The site on this YlxR domain-containing protein posed a mixed chemical problem: a helical face with small hydrophobic residues set among charged ones, next to a lysine-bearing loop with exposed backbone. The binder was a nanobody, and residues are numbered sequentially along each chain. Every structure and outcome described here was computed, and none was measured.

Target: MKHIPQRTCIACREVKPKRQLIRVVYSSATRIAEVDRSGRKPGRGAYLCSASSCWGKRLSKNRLEHVLRGRIGNENWADIVRSGAELTANVEERSLEVGDLE

Starting binder: EVQLQASGGGFVQPGGSLRLSCAASGATSNVLLMGWFRQAPGKEREFVSAIRGSPSGRHYYADSVKGRFTISRDNSKNTVYLQMNSLRAEDTATYYCAWIKATELDTVDFYWGQGTQVTVSS

This is the structural model for those sequences.
């Protein structure tokens, strides 16, 4: 039986396999949060479903700041929102279609 | 609360140009992003371009349209534009504008316009 790492989505609070989640990483050195597609960028990470609701109504800037332990300026927040909109427009349907068949 | 009217689509030959417009009405404060997505029949909706609502006005483009499309805005008219040059058959799609606003709870709301059809064919 293969163990699959699991993480909790900070927006909807559901536990899911890590590979089904999008990581947002915060660097204390740059004080910038960004989407981390590789999963390997250094820094404190938060995980979100690829569902659009988890990047919209279920996610607040304050919640993300709390989990990342860092302040996110308005310009940085706008970049994160754009990344979420782009990712959920393209990835959400793939995640749903591929979930059990990995 | 925000209503979006997209226009400017049409039929054009390859190499041609079109300019799309997206006019917003209603509560237009606290806008994070304004932009365009497109969807061809049988395909997923994909990101095309966006511009920030902030004074910085930073632009974003999908790789497939860089150098051919230009996004701009006119804040006095609450309107965002997409200038599409050097159009190709693969640009054929329904184009949807979107405005993304911050709520008072620091979440985001997405507002979508009705699509406008762009058809590129010889």

At the start, the binder's CDR1 leucines lay against target Val81, and its CDR2 arginines faced target Glu75 and Asp79. CDR3 ran along the target loop from Gly56 to Lys61, while framework aromatics covered the helix from Arg82 to Ala89.

The first design, Leu33 to Tyr in CDR1, lost predicted binding strength against the starting binder. Leucine had rested on target Val81 and Arg82, whereas the tyrosine variant could not be placed reliably. The larger ring may not have fitted against the helix.

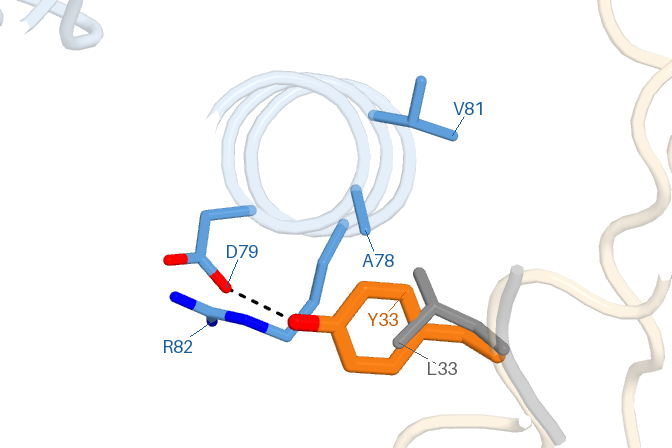
Leu33 to Tyr near target Val81 and Arg82, with the old side chain gray, the new one orange and target residues blue. These views use one predicted model apiece and draw its polar contacts as dashes; the discussion ignores those that don't recur across predictions.

With Arg52 to Thr in CDR2 and Phe110 to Asn in CDR3, modelled binding held steady, and the starting binder remained the incumbent. Threonine gave up salt bridges to target Glu75 and Asp79 but hydrogen-bonded to Glu75, while asparagine lost the ring's contact with target Ala85. Neither original side chain seemed essential, although opposing effects could have cancelled.

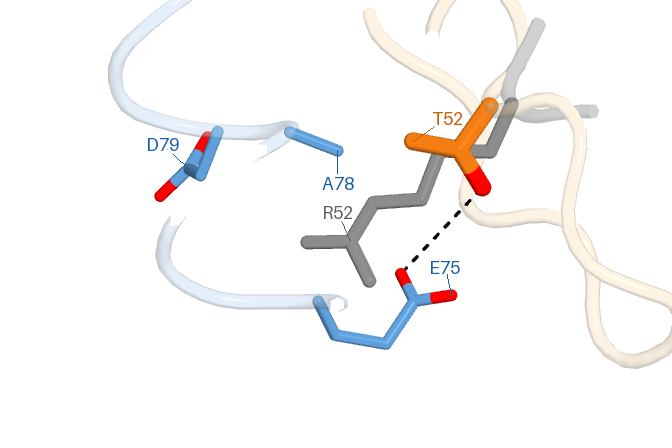
Arg52 to Thr beside target Glu75, Ala78 and Asp79.

When the binder took on Leu32 to Asp in CDR1 and Asp109 to Tyr in CDR3, its expected engagement was severely impaired, and no dependable complex emerged. Leu32 had covered target Val81, while Asp109 had only grazed target Lys57. A carboxylate against valine was a plausible cause, but the tyrosine could have contributed.

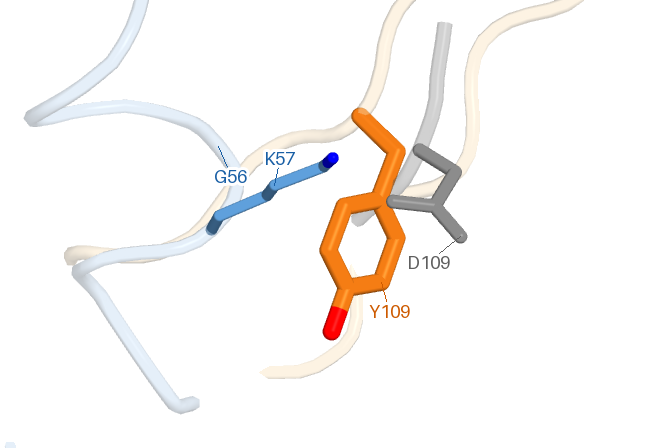
Asp109 to Tyr, overlaid on the earlier pose, near target Gly56 and Lys57.

Next came Arg52 to His alone, which helped predicted binding and gave a new incumbent. Histidine exchanged the salt bridges to target Glu75 and Asp79 for hydrogen bonds and stayed against Glu75 and Ala78. A compact side chain may have suited this spot better than a long one, even though binder Leu32 lost its contact and binder Val108 its backbone hydrogen bond.

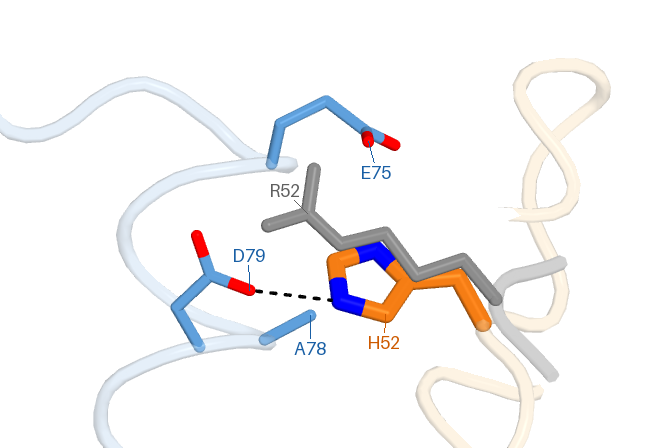
Arg52 to His with target Glu75, Ala78 and Asp79.

Swapped into the incumbent, His52 to Phe and Val108 to Asp sharply impaired computed binding, leaving the pose uncertain. Phenylalanine could not reproduce histidine's hydrogen bonds, and aspartate put a charge where the CDR3 valine had nestled against target Gly56, Trp77 and Val81. Burying that charge was probably costly, though its effect was not isolated.

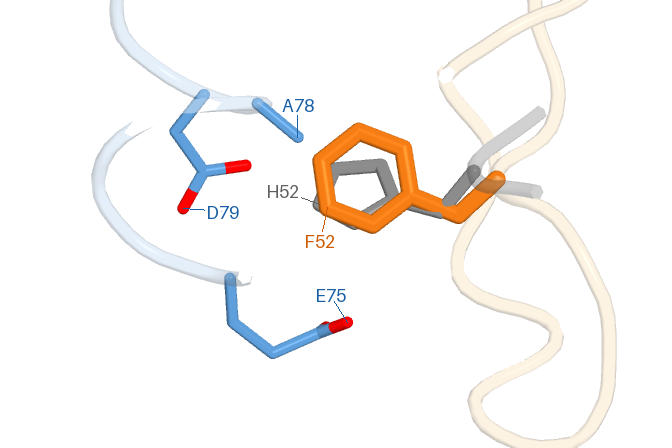
His52 to Phe, overlaid on the earlier pose, near target Glu75, Ala78 and Asp79.

The design with Arg58 to Lys in CDR2 and Asp106 to Gly in CDR3 gained predicted strength, and both replacements were kept. Lysine preserved the salt bridge to target Asp79 and added packing against it. Glycine retained the backbone hydrogen bond to target Lys61, suggesting that the acidic side chain was dispensable. Framework Arg45 also reached the backbone of target Ala89, and the credit could not be divided.

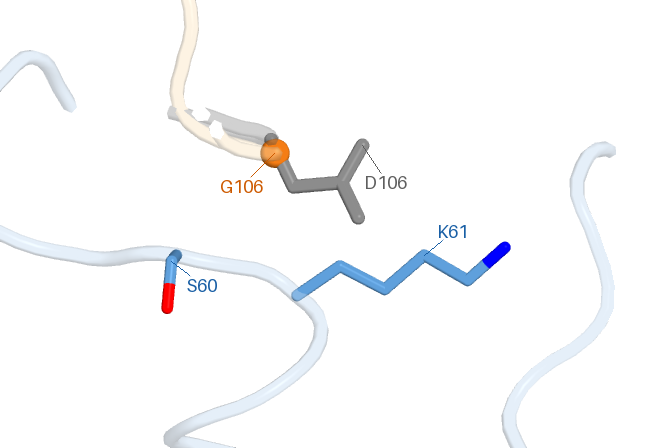
Asp106 to Gly beside target Ser60 and Lys61.

With Lys58 to Tyr and Gly106 to Ile, modelled binding dropped steeply, and the binder found no convincing placement. Tyrosine removed the charge that had paired with target Asp79, while branched isoleucine may have strained the backbone that bonded to target Lys61.

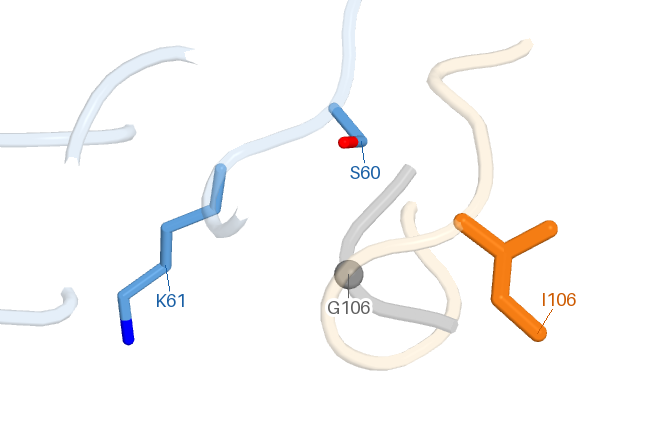
Gly106 to Ile beside target Ser60 and Lys61.

Once CDR3 carried Thr107 to Phe and Val108 to Phe, expected engagement was greatly weakened. The rings kept their predecessors' neighbours and additionally touched target Arg58 and Trp55, respectively, while binder Arg45 lost its hydrogen bond. These contacts did not explain so large a loss, though crowding along the target loop was possible.

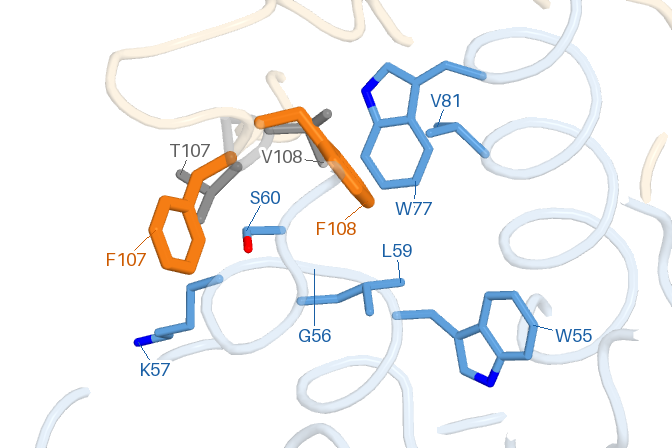
Thr107 to Phe and Val108 to Phe among target Trp55, Gly56, Lys57, Leu59, Ser60, Trp77 and Val81.

Another design paired Ser56 to Tyr in CDR2 with Val108 to Leu, and it hurt predicted binding badly. Leucine kept valine's partners and made a backbone hydrogen bond to target Gly56. Tyrosine, however, lost serine's bond to target Glu75, and binder His52 lost its bonds to both acids. Disturbance of this polar cluster may have mattered, as may the extra bulk at 108.

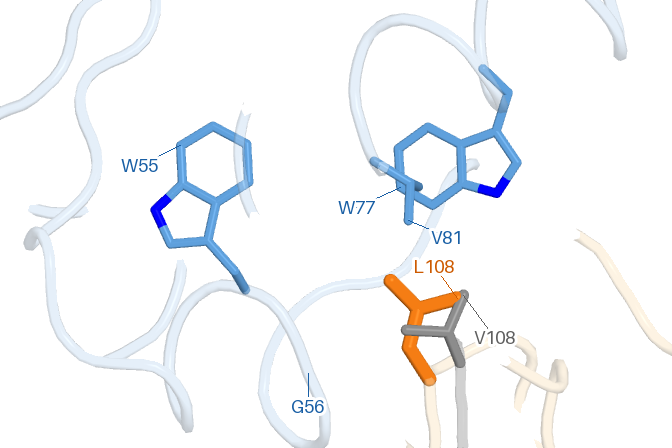
Val108 to Leu among target Trp55, Gly56, Trp77 and Val81.

Introduced together, Gly53 to Ala in CDR2 and Ala102 to Asn in CDR3 boosted computed binding and were carried forward. Asparagine hydrogen-bonded to target Trp77, where alanine had made no lasting contact. Binder Leu32 returned to target Val81, although binder Arg45 lost its bond. Position 53 had no stable partner before or after, so any contribution was presumably indirect, perhaps through a stiffer loop.

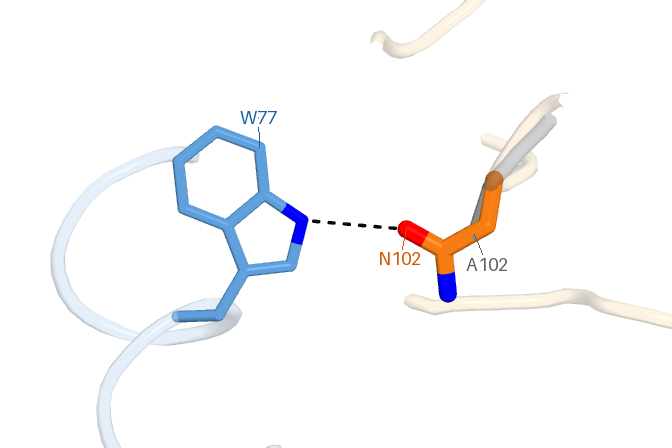
Ala102 to Asn beside target Trp77.

The variant with Leu33 to Asp and Gly106 to Ser lost much of the incumbent's predicted strength and had no trustworthy pose. Leucine had covered target Ala78, Val81 and Arg82, a largely nonpolar surface likely to disfavor a short carboxylate. Serine could also have hindered the backbone pairing with target Lys61.

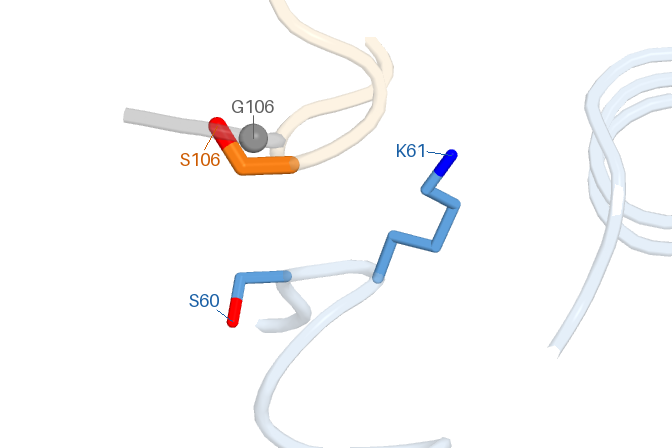
Gly106 to Ser, overlaid on the earlier pose, near target Ser60 and Lys61.

With Ala50 to Gln in CDR2 and Val108 to Leu, modelled binding fell. Glutamine pressed against target Arg82, which alanine had scarcely reached, and leucine again bonded through its backbone to target Gly56. Binder Leu33, Phe47 and His52 each lost some packing on the helix, suggesting that added bulk had shifted the fit.

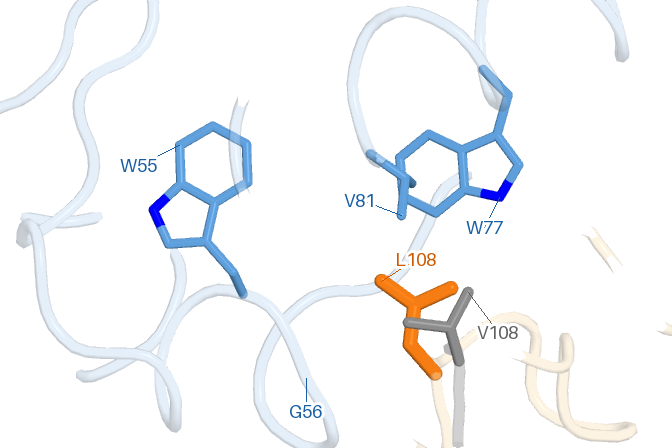
Val108 to Leu with target Trp55, Gly56, Trp77 and Val81.

When the binder took on His52 to Tyr and Thr107 to Arg, its expected engagement was impaired. Tyrosine bonded to target Asp79 and Arg82 but left Glu75. Arginine traded packing on target Lys57 and Leu59 for hydrogen bonds to the loop backbone, and binder Asp109 lost the salt bridge it had by then formed with target Lys57. The new bonds apparently did not repay those losses.

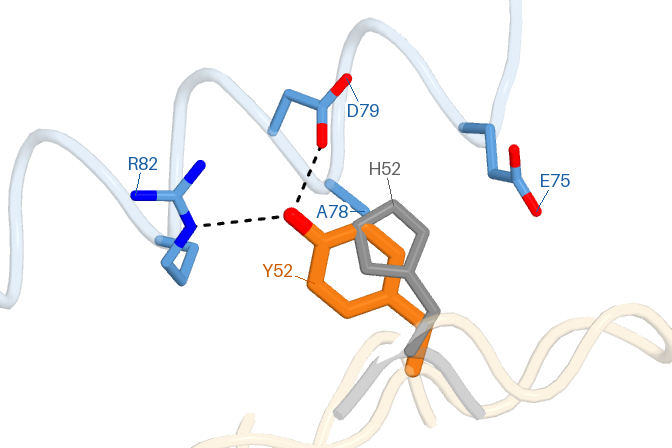
His52 to Tyr among target Glu75, Ala78, Asp79 and Arg82.

Then came Leu33 to Ile with Asp109 to Leu, which hurt predicted binding. Isoleucine still touched target Ala78 and Arg82 but missed Val81, perhaps because it branches closer to the backbone. Leucine at 109 forfeited the salt bridge to target Lys57, and either loss could have accounted for the decline.

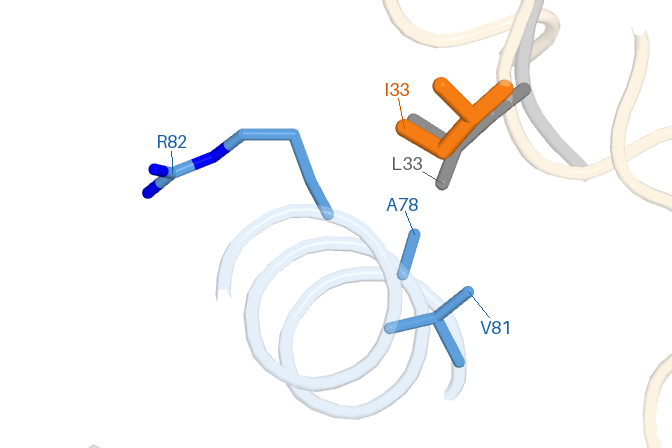
Leu33 to Ile against target Ala78, Val81 and Arg82.

Swapped into the incumbent, His52 to Gln and Asn102 to Gly left computed binding about the same and were not adopted. Glutamine stayed against target Glu75 and Ala78 and bonded to the Glu75 backbone. Glycine lost the hydrogen bond to target Trp77, which cast doubt on that bond as the source of the earlier gain.

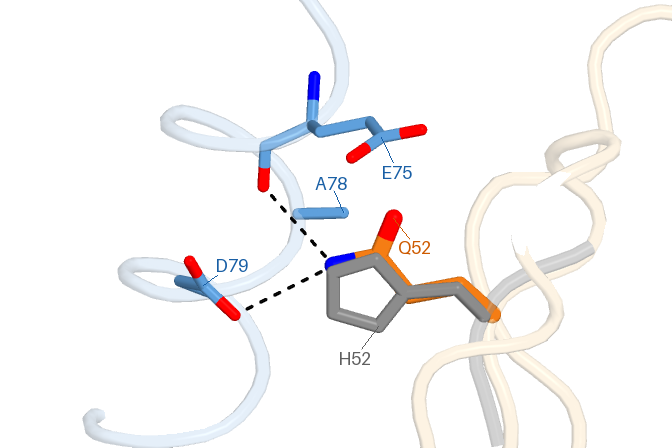
His52 to Gln beside target Glu75, Ala78 and Asp79.

The design combining His52 to Gln with Phe110 to Tyr kept the incumbent's predicted strength without displacing it. Glutamine bonded to target Asp79 and the Glu75 backbone, and tyrosine lay on target Ala85 as phenylalanine had. Both seemed to be workable substitutes.

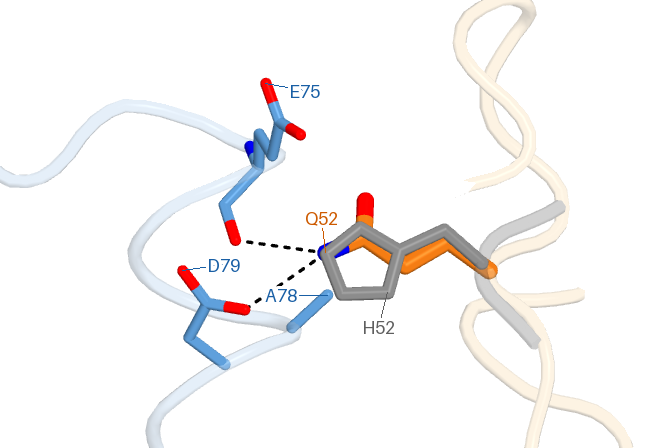
His52 to Gln with target Glu75, Ala78 and Asp79.

With Gly106 to Phe and Val108 to Asn, modelled binding dropped sharply. Phenylalanine kept the backbone bond to target Lys61 but added no contact. Asparagine bonded to the backbone of target Trp55, Gly56 and Lys57, yet lost valine's packing on Trp77. Those bonds may have been poor compensation for burying a polar amide, and the ring may have carried its own cost.

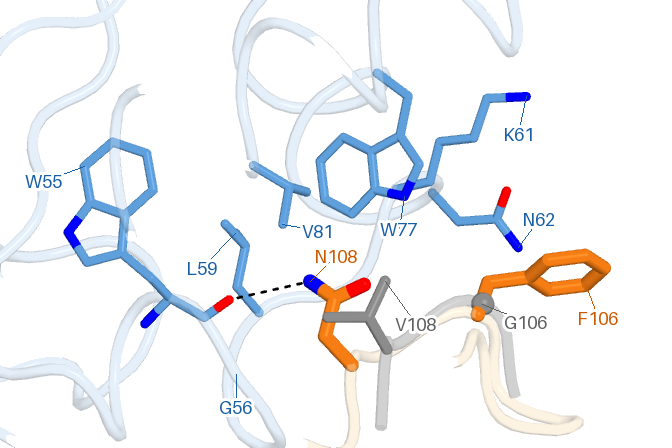
Gly106 to Phe and Val108 to Asn near target Trp55, Gly56, Lys61, Trp77 and Val81.

When the binder took on His52 to Ala alone, its expected engagement was preserved, and the incumbent stayed. Alanine made no persistent contact, so histidine's bonds to target Glu75 and Asp79 appeared dispensable in this background. The earlier gain at 52 may have owed more to removing arginine than to adding histidine.

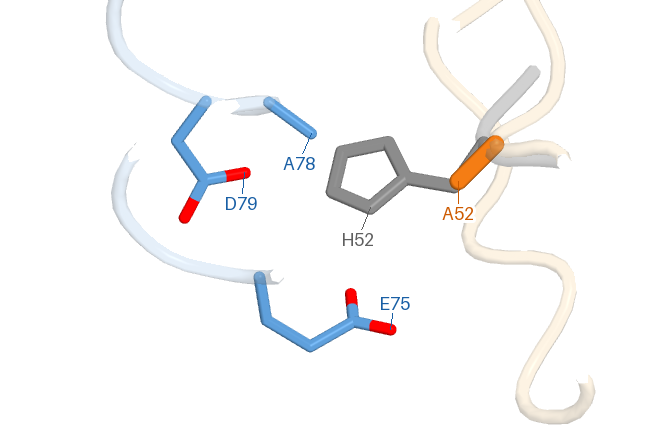
His52 to Ala near target Glu75, Ala78 and Asp79.

The best design overall carried Arg52 to His, Gly53 to Ala, Arg58 to Lys, Ala102 to Asn and Asp106 to Gly. Its predicted binding was far better than the starting binder's, and its interface was modelled with confidence.

Final binder: EVQLQASGGGFVQPGGSLRLSCAASGATSNVLLMGWFRQAPGKEREFVSAIHASPSGKHYYADSVKGRFTISRDNSKNTVYLQMNSLRAEDTATYYCAWIKNTELGTVDFYWGQGTQVTVSS

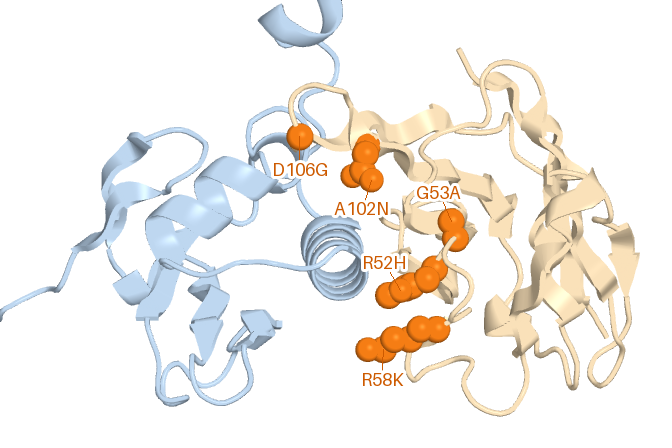
The final complex, with the target pale blue, the binder pale orange and the side chains changed from the start as orange spheres.

The predictions favored moderately sized hydrophobic side chains around target Trp77, Ala78 and Val81, supplied by binder Leu32, Leu33, Ile100 and Val108, with framework aromatics further along the helix. Every design that altered 32, 33 or 108 fared worse, although only tyrosine at 33 was tested alone. Along the target loop, they favored binder Gly106 for backbone pairing, a compact Thr107, and Asp109 opposite target Lys57.

At target Glu75 and Asp79, the favored arrangement was small hydrogen-bonding residues, binder Ser54 and Ser56, together with a positive Lys58. Binder position 52 accepted histidine, glutamine or alanine, and 102 and 110 also appeared tolerant. Mostly on the evidence of paired replacements, the predictions argued against charged or polar groups on the hydrophobic patch, aromatics at 52, 56 or 58, and added bulk from 106 to 108, even where it brought new contacts.